User: I have an antibody Fv designed against the Ig-like C1-type domain of human IgG receptor FcRn large subunit p51.

Target sequence: PPSMRLKARPSSPGFSVLTCSAFSFYPPELQLRFLRNGLAAGTGQGDFGPNSDGSFHASSSLTVKSGDEHHYCCIVQHAGLAQPLRVE

Starting design: VH: QITLKESGPTLVKPTQTLTLTCTFSGFSRSDIIYLFSWIRQPPGKALEWLALIANTDSKDNNPSLKSRLTVTKDTSKNQVVLTMTNMDPVDTATYYCARGSLEEGYGYWGQGTLVTVSS VL: DIQMTQSPSSLSTSVGDRVTITCRASQGIDLVVAWYQQKPGKAPKLLIYESTKLHSGVASRFSGSGSGTDFTFTISSLQPEDVATYFCQQSYFSPLTFGQGTKLEIK

Predicted complex (target, then binder):
């Protein structure tokens, strides 16, 4: 099952980047989605790749307005999780 | 089967406060997180989003109307209420409530109620 | 605020024709676009959400595509009951904003 993290960092003036990261998961099939106020907010732009131990990592990033970060969460779906996991 | 119905006055005088109620019923089995939005449409014009309230109590308002809008919910009565102060003839529109969820988008709308603001 | 610019503003075509309506966002909005059908005196009806996903119960002749700033809505074979106004809508940035609409008629 994946370990998850959602982080925010400033980017350009007036904007922040939210990054949702999944670590050390197998099998490689995994879905990351962003929600804003509970509705789909896109999938973002991200990366996927193998780790040296045969597990995988993935991340996705979304640009949002500064001050709006608290409206967002990340949903992860993966076979190693009994149900989709919400990350804030 | 999810249904929504808007209720409230159809005629309001300038400067008065409008209160609209959206009564909802039914359930979608996919609804862990859902929200209600108020959206209006002036005659012959584009839709304008007003406000939302989620089952998580998250709220958001259109900043162009920010100080005029209050949205609340009463889950025991299956109601969402919009209050809009200082009505003006330009606020004449059909007012809709709509329910959104991840698996359905804004798939459920009330029939709408026309509110006319006239002296 | 994100401006959604729809084109054309109106369209008159024949039953069986392919209809294409476009919507352009003033800045990138990922895939977070919905398409609605609205008939006179009625509430909007959701057809497409998340740019490409068909809402439950919507006919397969309706489809959507696009991401970023340019989005397309298509009716593969126009039917008489498709006479309506069609709107795009973004929900990527608050406030949610709608296109001005495309009025579709049969000649």

How does it sit on the target?

Model: All structures and outcomes here are computed, not measured, so real binding may differ. HC and LC mark the binder's heavy and light chains, and numbering runs sequentially along each chain, without an antibody scheme.

The Fv gathers around the target loop from Asn37 to Gly42. HC Ile33, Leu35, Leu52 and Tyr106 cover its first half, while LC Val32 and Asp30 meet its second. HC Asp60 forms a salt bridge with target Arg36, and HC Glu103 and LC Glu50 pair with target Arg33. LC Tyr92, Phe93 and Ser94 lie along the target stretch from Leu62 to Lys65.

User: How does binding shift, if at all, in a variant combining HC p.Asp60Glu, HC p.Leu102Phe and LC p.Phe93Asp?

Model: It is predicted to shift upward, so this variant becomes the incumbent, the best design so far and the base for further swaps.

The longer HC Glu60 keeps the salt bridge to target Arg36, adds a hydrogen bond to target Asn37 and reaches target His71. HC Phe102 stays on target Leu35 but trades target Arg33 and Ala40 for Ile75 and a backbone hydrogen bond with Gly38. At LC 93, packing against target Val64 and Lys65 gives way to salt bridges with Arg36 and Lys65, although the target's acidic Asp68 is close. LC Tyr92 loses its hold on target Leu62 and Thr63. Acids plausibly suit this basic patch, but no single swap can take the credit.

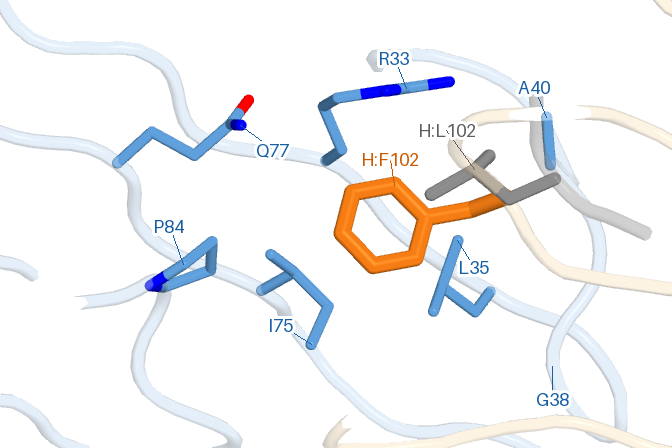
HC p.Leu102Phe, with the old side chain gray, the new one orange and target residues, including Leu35, Gly38 and Ile75, blue. The close-ups each come from a single predicted structure, whose polar contacts are dashed; some don't hold up in repeat predictions, and the text doesn't count them.

User: Where would you sort HC p.Ser30Tyr: stronger binder, weaker binder or no change?

Model: Weaker binder than the incumbent, by prediction. Neither side chain makes a lasting contact with the target. Nearby, HC Ile32 leaves target Ile75 and Pro84, while HC Ile33 picks up target Leu35 and Ile75. The bulky ring may therefore act indirectly, by rearranging the first HC loop.

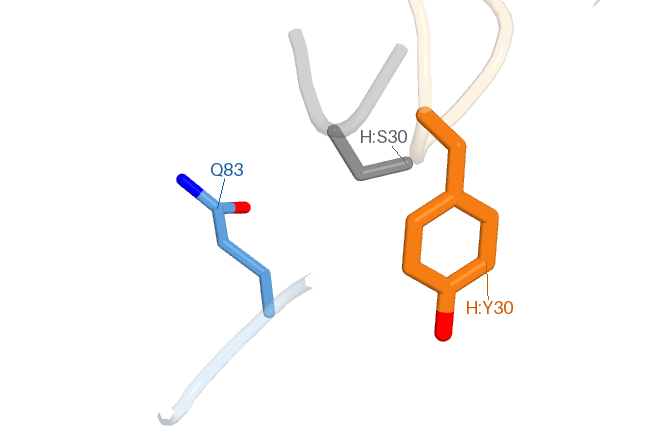
HC p.Ser30Tyr, shown with target Gln83.

User: Is the LC p.Val32Trp variant predicted to be the better binder?

Model: No, it is predicted to be far worse. LC Val32 rests against target Ala40 and Ala41, whereas with tryptophan the binder cannot be placed reliably. A large indole probably has no room so close to the target loop.

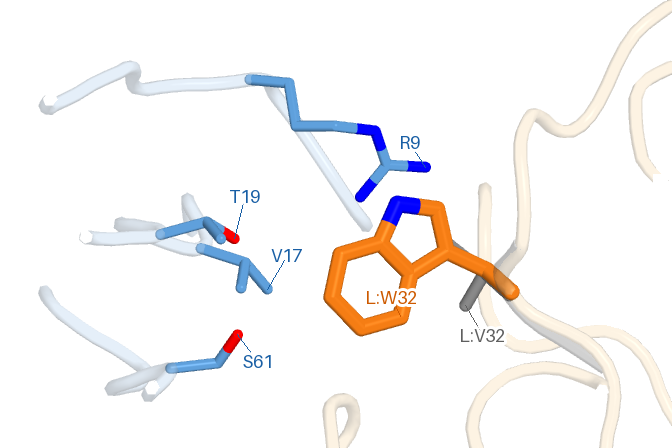
LC p.Val32Trp, with the old binder laid onto the new pose and target Arg9, Val17, Thr19 and Ser61 drawn.

User: What happens when the binder carries HC p.Glu60Val?

Model: Predicted binding deteriorates sharply. The glutamate ties together target Arg36, Asn37 and His71, and the valine variant has no dependable pose. A short, nonpolar side chain can supply neither the salt bridge nor the hydrogen bond, which likely explains the drop.

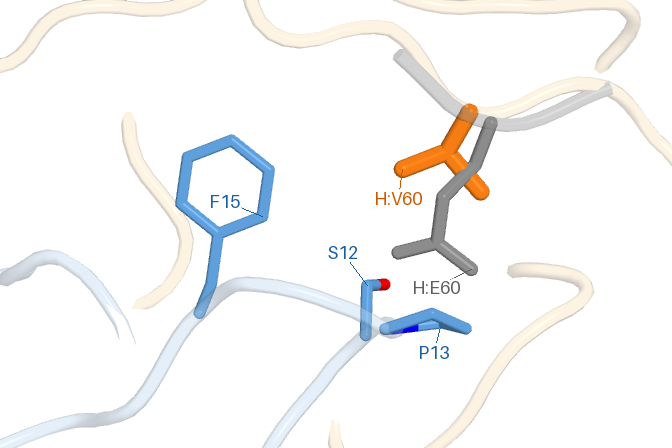
HC p.Glu60Val, with the old binder laid onto the new pose and target Ser12, Pro13 and Phe15 drawn.

User: Does LC p.Ser94Asp make this a better binder?

Model: No, a worse one, as modelled. The serine only grazes target Arg36, and the aspartate forms a salt bridge with it. However, HC Ser58 loses its hydrogen bonds to target Asn37 and His71, and HC Ile32 leaves target Ile75. That arginine already pairs with HC Glu60 and LC Asp93, so another acid may add too little to offset the disturbance.

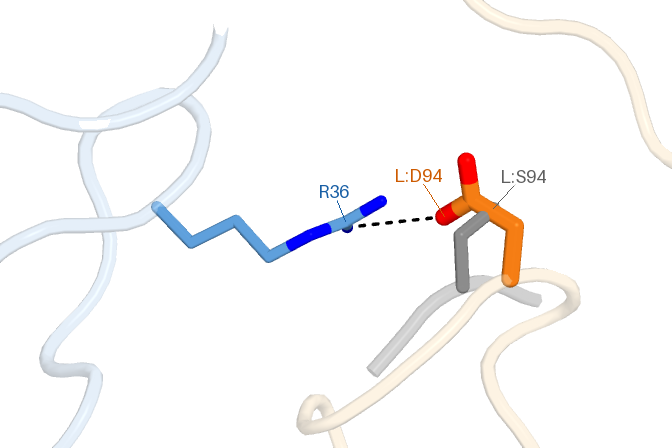
LC p.Ser94Asp, shown with target Arg36.

User: Which way, if any, does binding shift with LC p.Leu31Ile?

Model: Upward, in the prediction, and this variant becomes the incumbent. The leucine has no persistent target contact, and the isoleucine just brushes target Thr43. The clearer change is next door, where LC Asp30 gains packing and a hydrogen bond with that threonine. A side chain branched near the backbone may help position its neighbour.

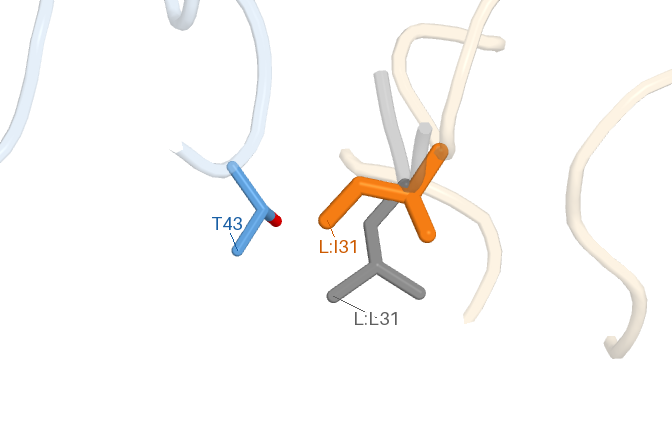
LC p.Leu31Ile, shown with target Thr43.

User: Take HC p.Phe102Tyr, LC p.Ile31Asn and LC p.Lys53Asp together. Stronger, weaker or no change?

Model: Probably weaker, though the prediction leaves some doubt, and the incumbent stays. HC Tyr102 keeps the phenylalanine's contacts and adds target Arg33 and Leu39. LC Asn31 skims target Gly42 instead of Thr43. LC Asp53 removes a positive charge near target Arg33 but finds no steady partner. Meanwhile, hydrogen bonds from LC Asp30 to target Thr43 and from HC Ser58 to target His71 disappear. These losses may outweigh the gains, but this variant cannot separate the swaps.

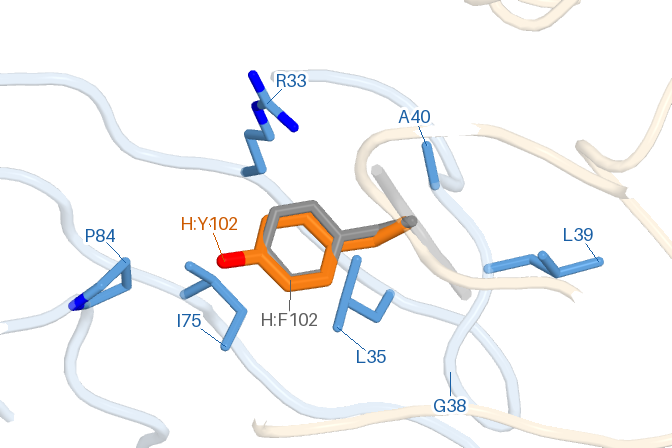
HC p.Phe102Tyr within the combined variant, with target residues including Arg33, Leu35, Leu39 and Ile75.

User: Is LC p.Asp30His predicted to beat the incumbent?

Model: No, it is predicted to be worse. Histidine still lies against target Gly42 and Thr43 and bonds to the threonine's backbone, but the aspartate's hydrogen bond to its side chain is gone. LC Val32 also leaves target Ala40, and HC Phe102 leaves target Ile75. The compact carboxylate seems the better partner for that hydroxyl.

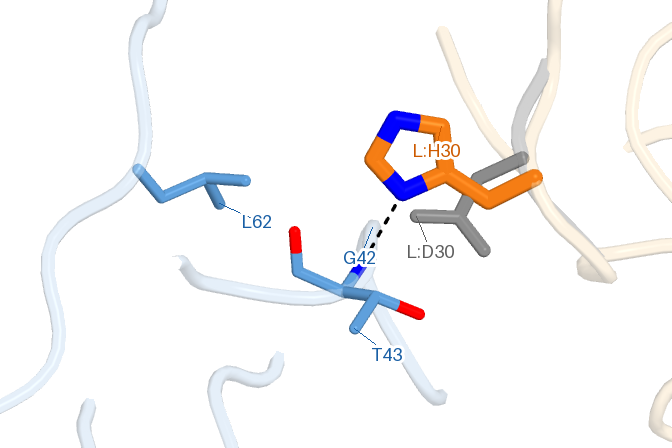
LC p.Asp30His, shown with target Gly42, Thr43 and Leu62.

User: What happens to binding with HC p.Phe102Tyr alone?

Model: It is expected to improve slightly, and the tyrosine joins the incumbent. Both rings sit on target Leu35 and Ile75, with the same backbone hydrogen bond to target Gly38, so the contacts do not explain the gain. The result does suggest that the earlier combination's probable decline involves one or both LC swaps.

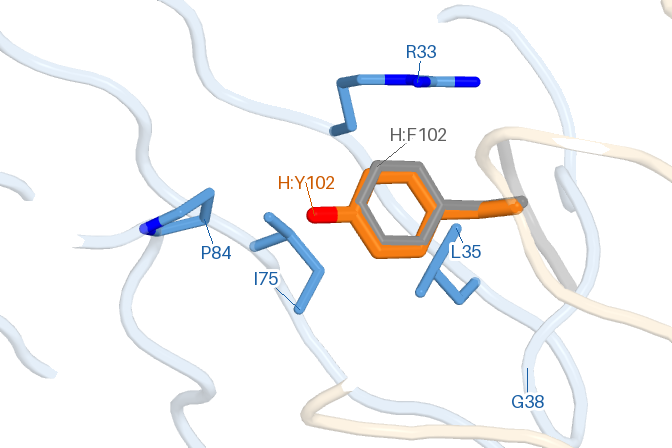
HC p.Phe102Tyr alone, with target residues including Leu35, Gly38 and Ile75.

User: Does LC p.Ser94Tyr improve the binder?

Model: No, it makes a worse one in the prediction. Tyrosine turns a glancing contact with target Arg36 into packing and adds a hydrogen bond to target Asn37. Yet HC Leu35 comes off that asparagine, and HC Ile32 loses target Pro84 and its backbone bond to target Arg86. As with aspartate here, a larger residue appears to gain local contacts at the heavy chain's expense.

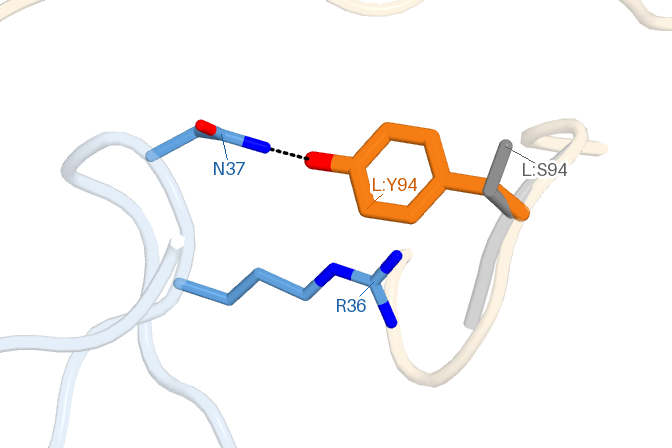
LC p.Ser94Tyr, shown with target Arg36 and Asn37.

User: Can you tell me how binding shifts with HC p.Ser101Thr?

Model: Computed binding shifts steeply downward. Both residues make only faint contact with target Gly38 and Leu39. Elsewhere, HC Ile32 loses contacts with target Pro84 and Arg86, HC Leu35 leaves target Asn37, and HC Glu60 comes near the like charge of target Asp68. The extra methyl may nudge the loop, but the contacts do not fully explain so large a drop.

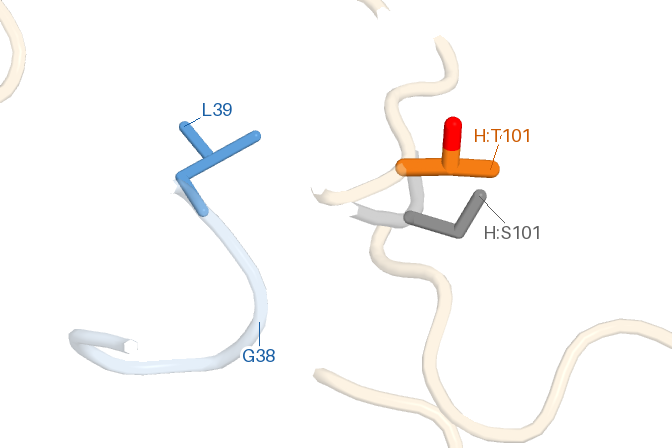
HC p.Ser101Thr, shown with target Gly38 and Leu39.

User: Which bin does LC p.Glu50Ile fall into: stronger, weaker or unchanged?

Model: Weaker, as modelled. The glutamate forms a salt bridge with target Arg33 and rests on target Ala40, while isoleucine hardly reaches either. HC Glu103 takes up a salt bridge with the arginine, but HC Tyr102 loses target Leu35. The replacement pairing apparently cannot make up for an acid at LC 50.

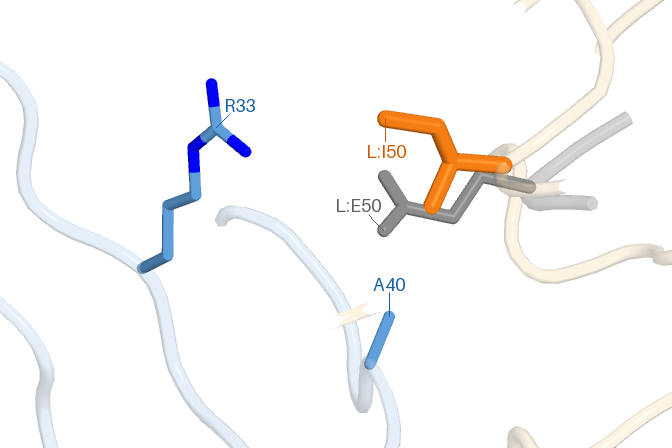
LC p.Glu50Ile, shown with target Arg33 and Ala40.

User: Is the HC p.Glu60Phe variant predicted to be the better binder?

Model: No, predicted far worse. No trustworthy pose replaces the one in which glutamate engages target Arg36, Asn37 and His71. Phenylalanine has more reach than valine and still fares badly, which points to a need for charge or hydrogen bonding.

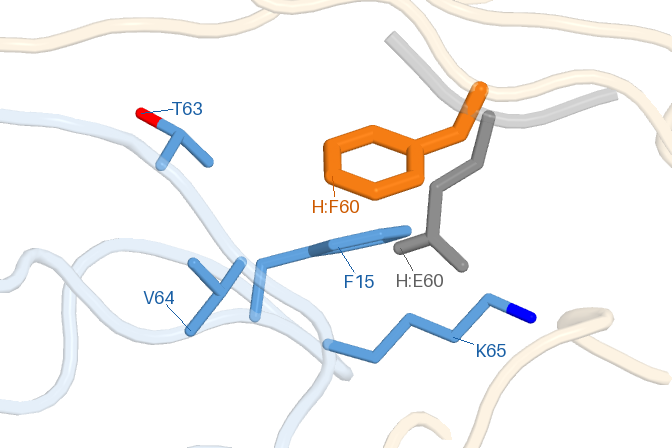
HC p.Glu60Phe, with the old binder laid onto the new pose and target Phe15, Thr63, Val64 and Lys65 drawn.

User: What becomes of binding with HC p.Ser58Lys?

Model: It is expected to deteriorate. Serine hydrogen-bonds to target Asn37 and His71, whereas lysine lies against target His70 and bonds to its backbone. HC Ile32 and Leu35 lose contacts too. The long side chain seems to overshoot a site that suits a small hydroxyl.

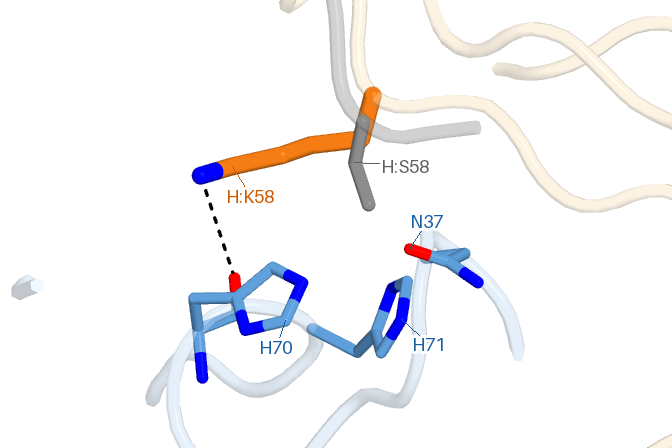
HC p.Ser58Lys, shown with target Asn37, His70 and His71.

User: Does HC p.Glu60Tyr make a better binder?

Model: No, a far worse one by prediction. The glutamate's network with target Arg36, Asn37 and His71 again gives way to an uncertain placement. Tyrosine can form hydrogen bonds but is uncharged, so taken with valine and phenylalanine, it suggests that the carboxylate is what matters.

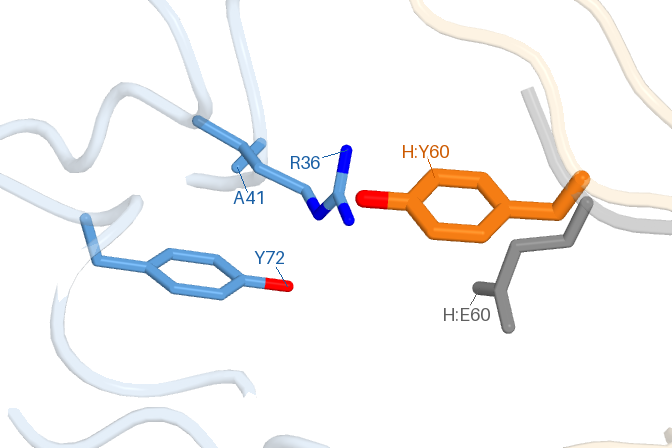
HC p.Glu60Tyr, with the old binder laid onto the new pose and target Arg36, Ala41 and Tyr72 drawn.

User: Which design comes out best overall?

Model: The incumbent carrying HC p.Asp60Glu, HC p.Leu102Tyr, LC p.Leu31Ile and LC p.Phe93Asp. It is predicted to bind far better than the start, with moderate confidence in the modelled interface.

Final design: VH: QITLKESGPTLVKPTQTLTLTCTFSGFSRSDIIYLFSWIRQPPGKALEWLALIANTDSKENNPSLKSRLTVTKDTSKNQVVLTMTNMDPVDTATYYCARGSYEEGYGYWGQGTLVTVSS VL: DIQMTQSPSSLSTSVGDRVTITCRASQGIDIVVAWYQQKPGKAPKLLIYESTKLHSGVASRFSGSGSGTDFTFTISSLQPEDVATYFCQQSYDSPLTFGQGTKLEIK

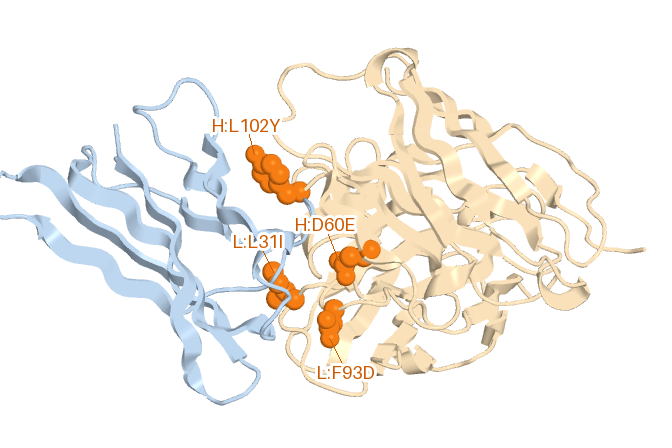
The whole final complex, with the target pale blue, the binder pale orange and side chains that differ from the start as orange spheres.

User: What does this target want from a binder?

Model: The predictions favor well-placed acids facing its basic residues: HC Glu60 at target Arg36, LC Glu50 at target Arg33, and possibly LC Asp93 at target Arg36 and Lys65, though that swap is never isolated. They favor short polar side chains at HC Ser58, for target Asn37 and His71, and LC Asp30, for target Thr43, with LC Ile31 alongside.

For packing, the favored design sets HC Tyr102 on target Leu35 and Ile75, HC Ile32 on target Ile75 and Pro84 through Arg86, and HC Ile33, Leu35, Leu52 and Tyr106 around target Asn37 through Leu39.

The predictions argue against replacing the acids at HC 60 or LC 50 with hydrophobic or aromatic residues, and against adding bulk at HC 30, HC 58, LC 94 and especially LC 32 and HC 101. A new local contact is favored less when the rest of the interface loosens to make it.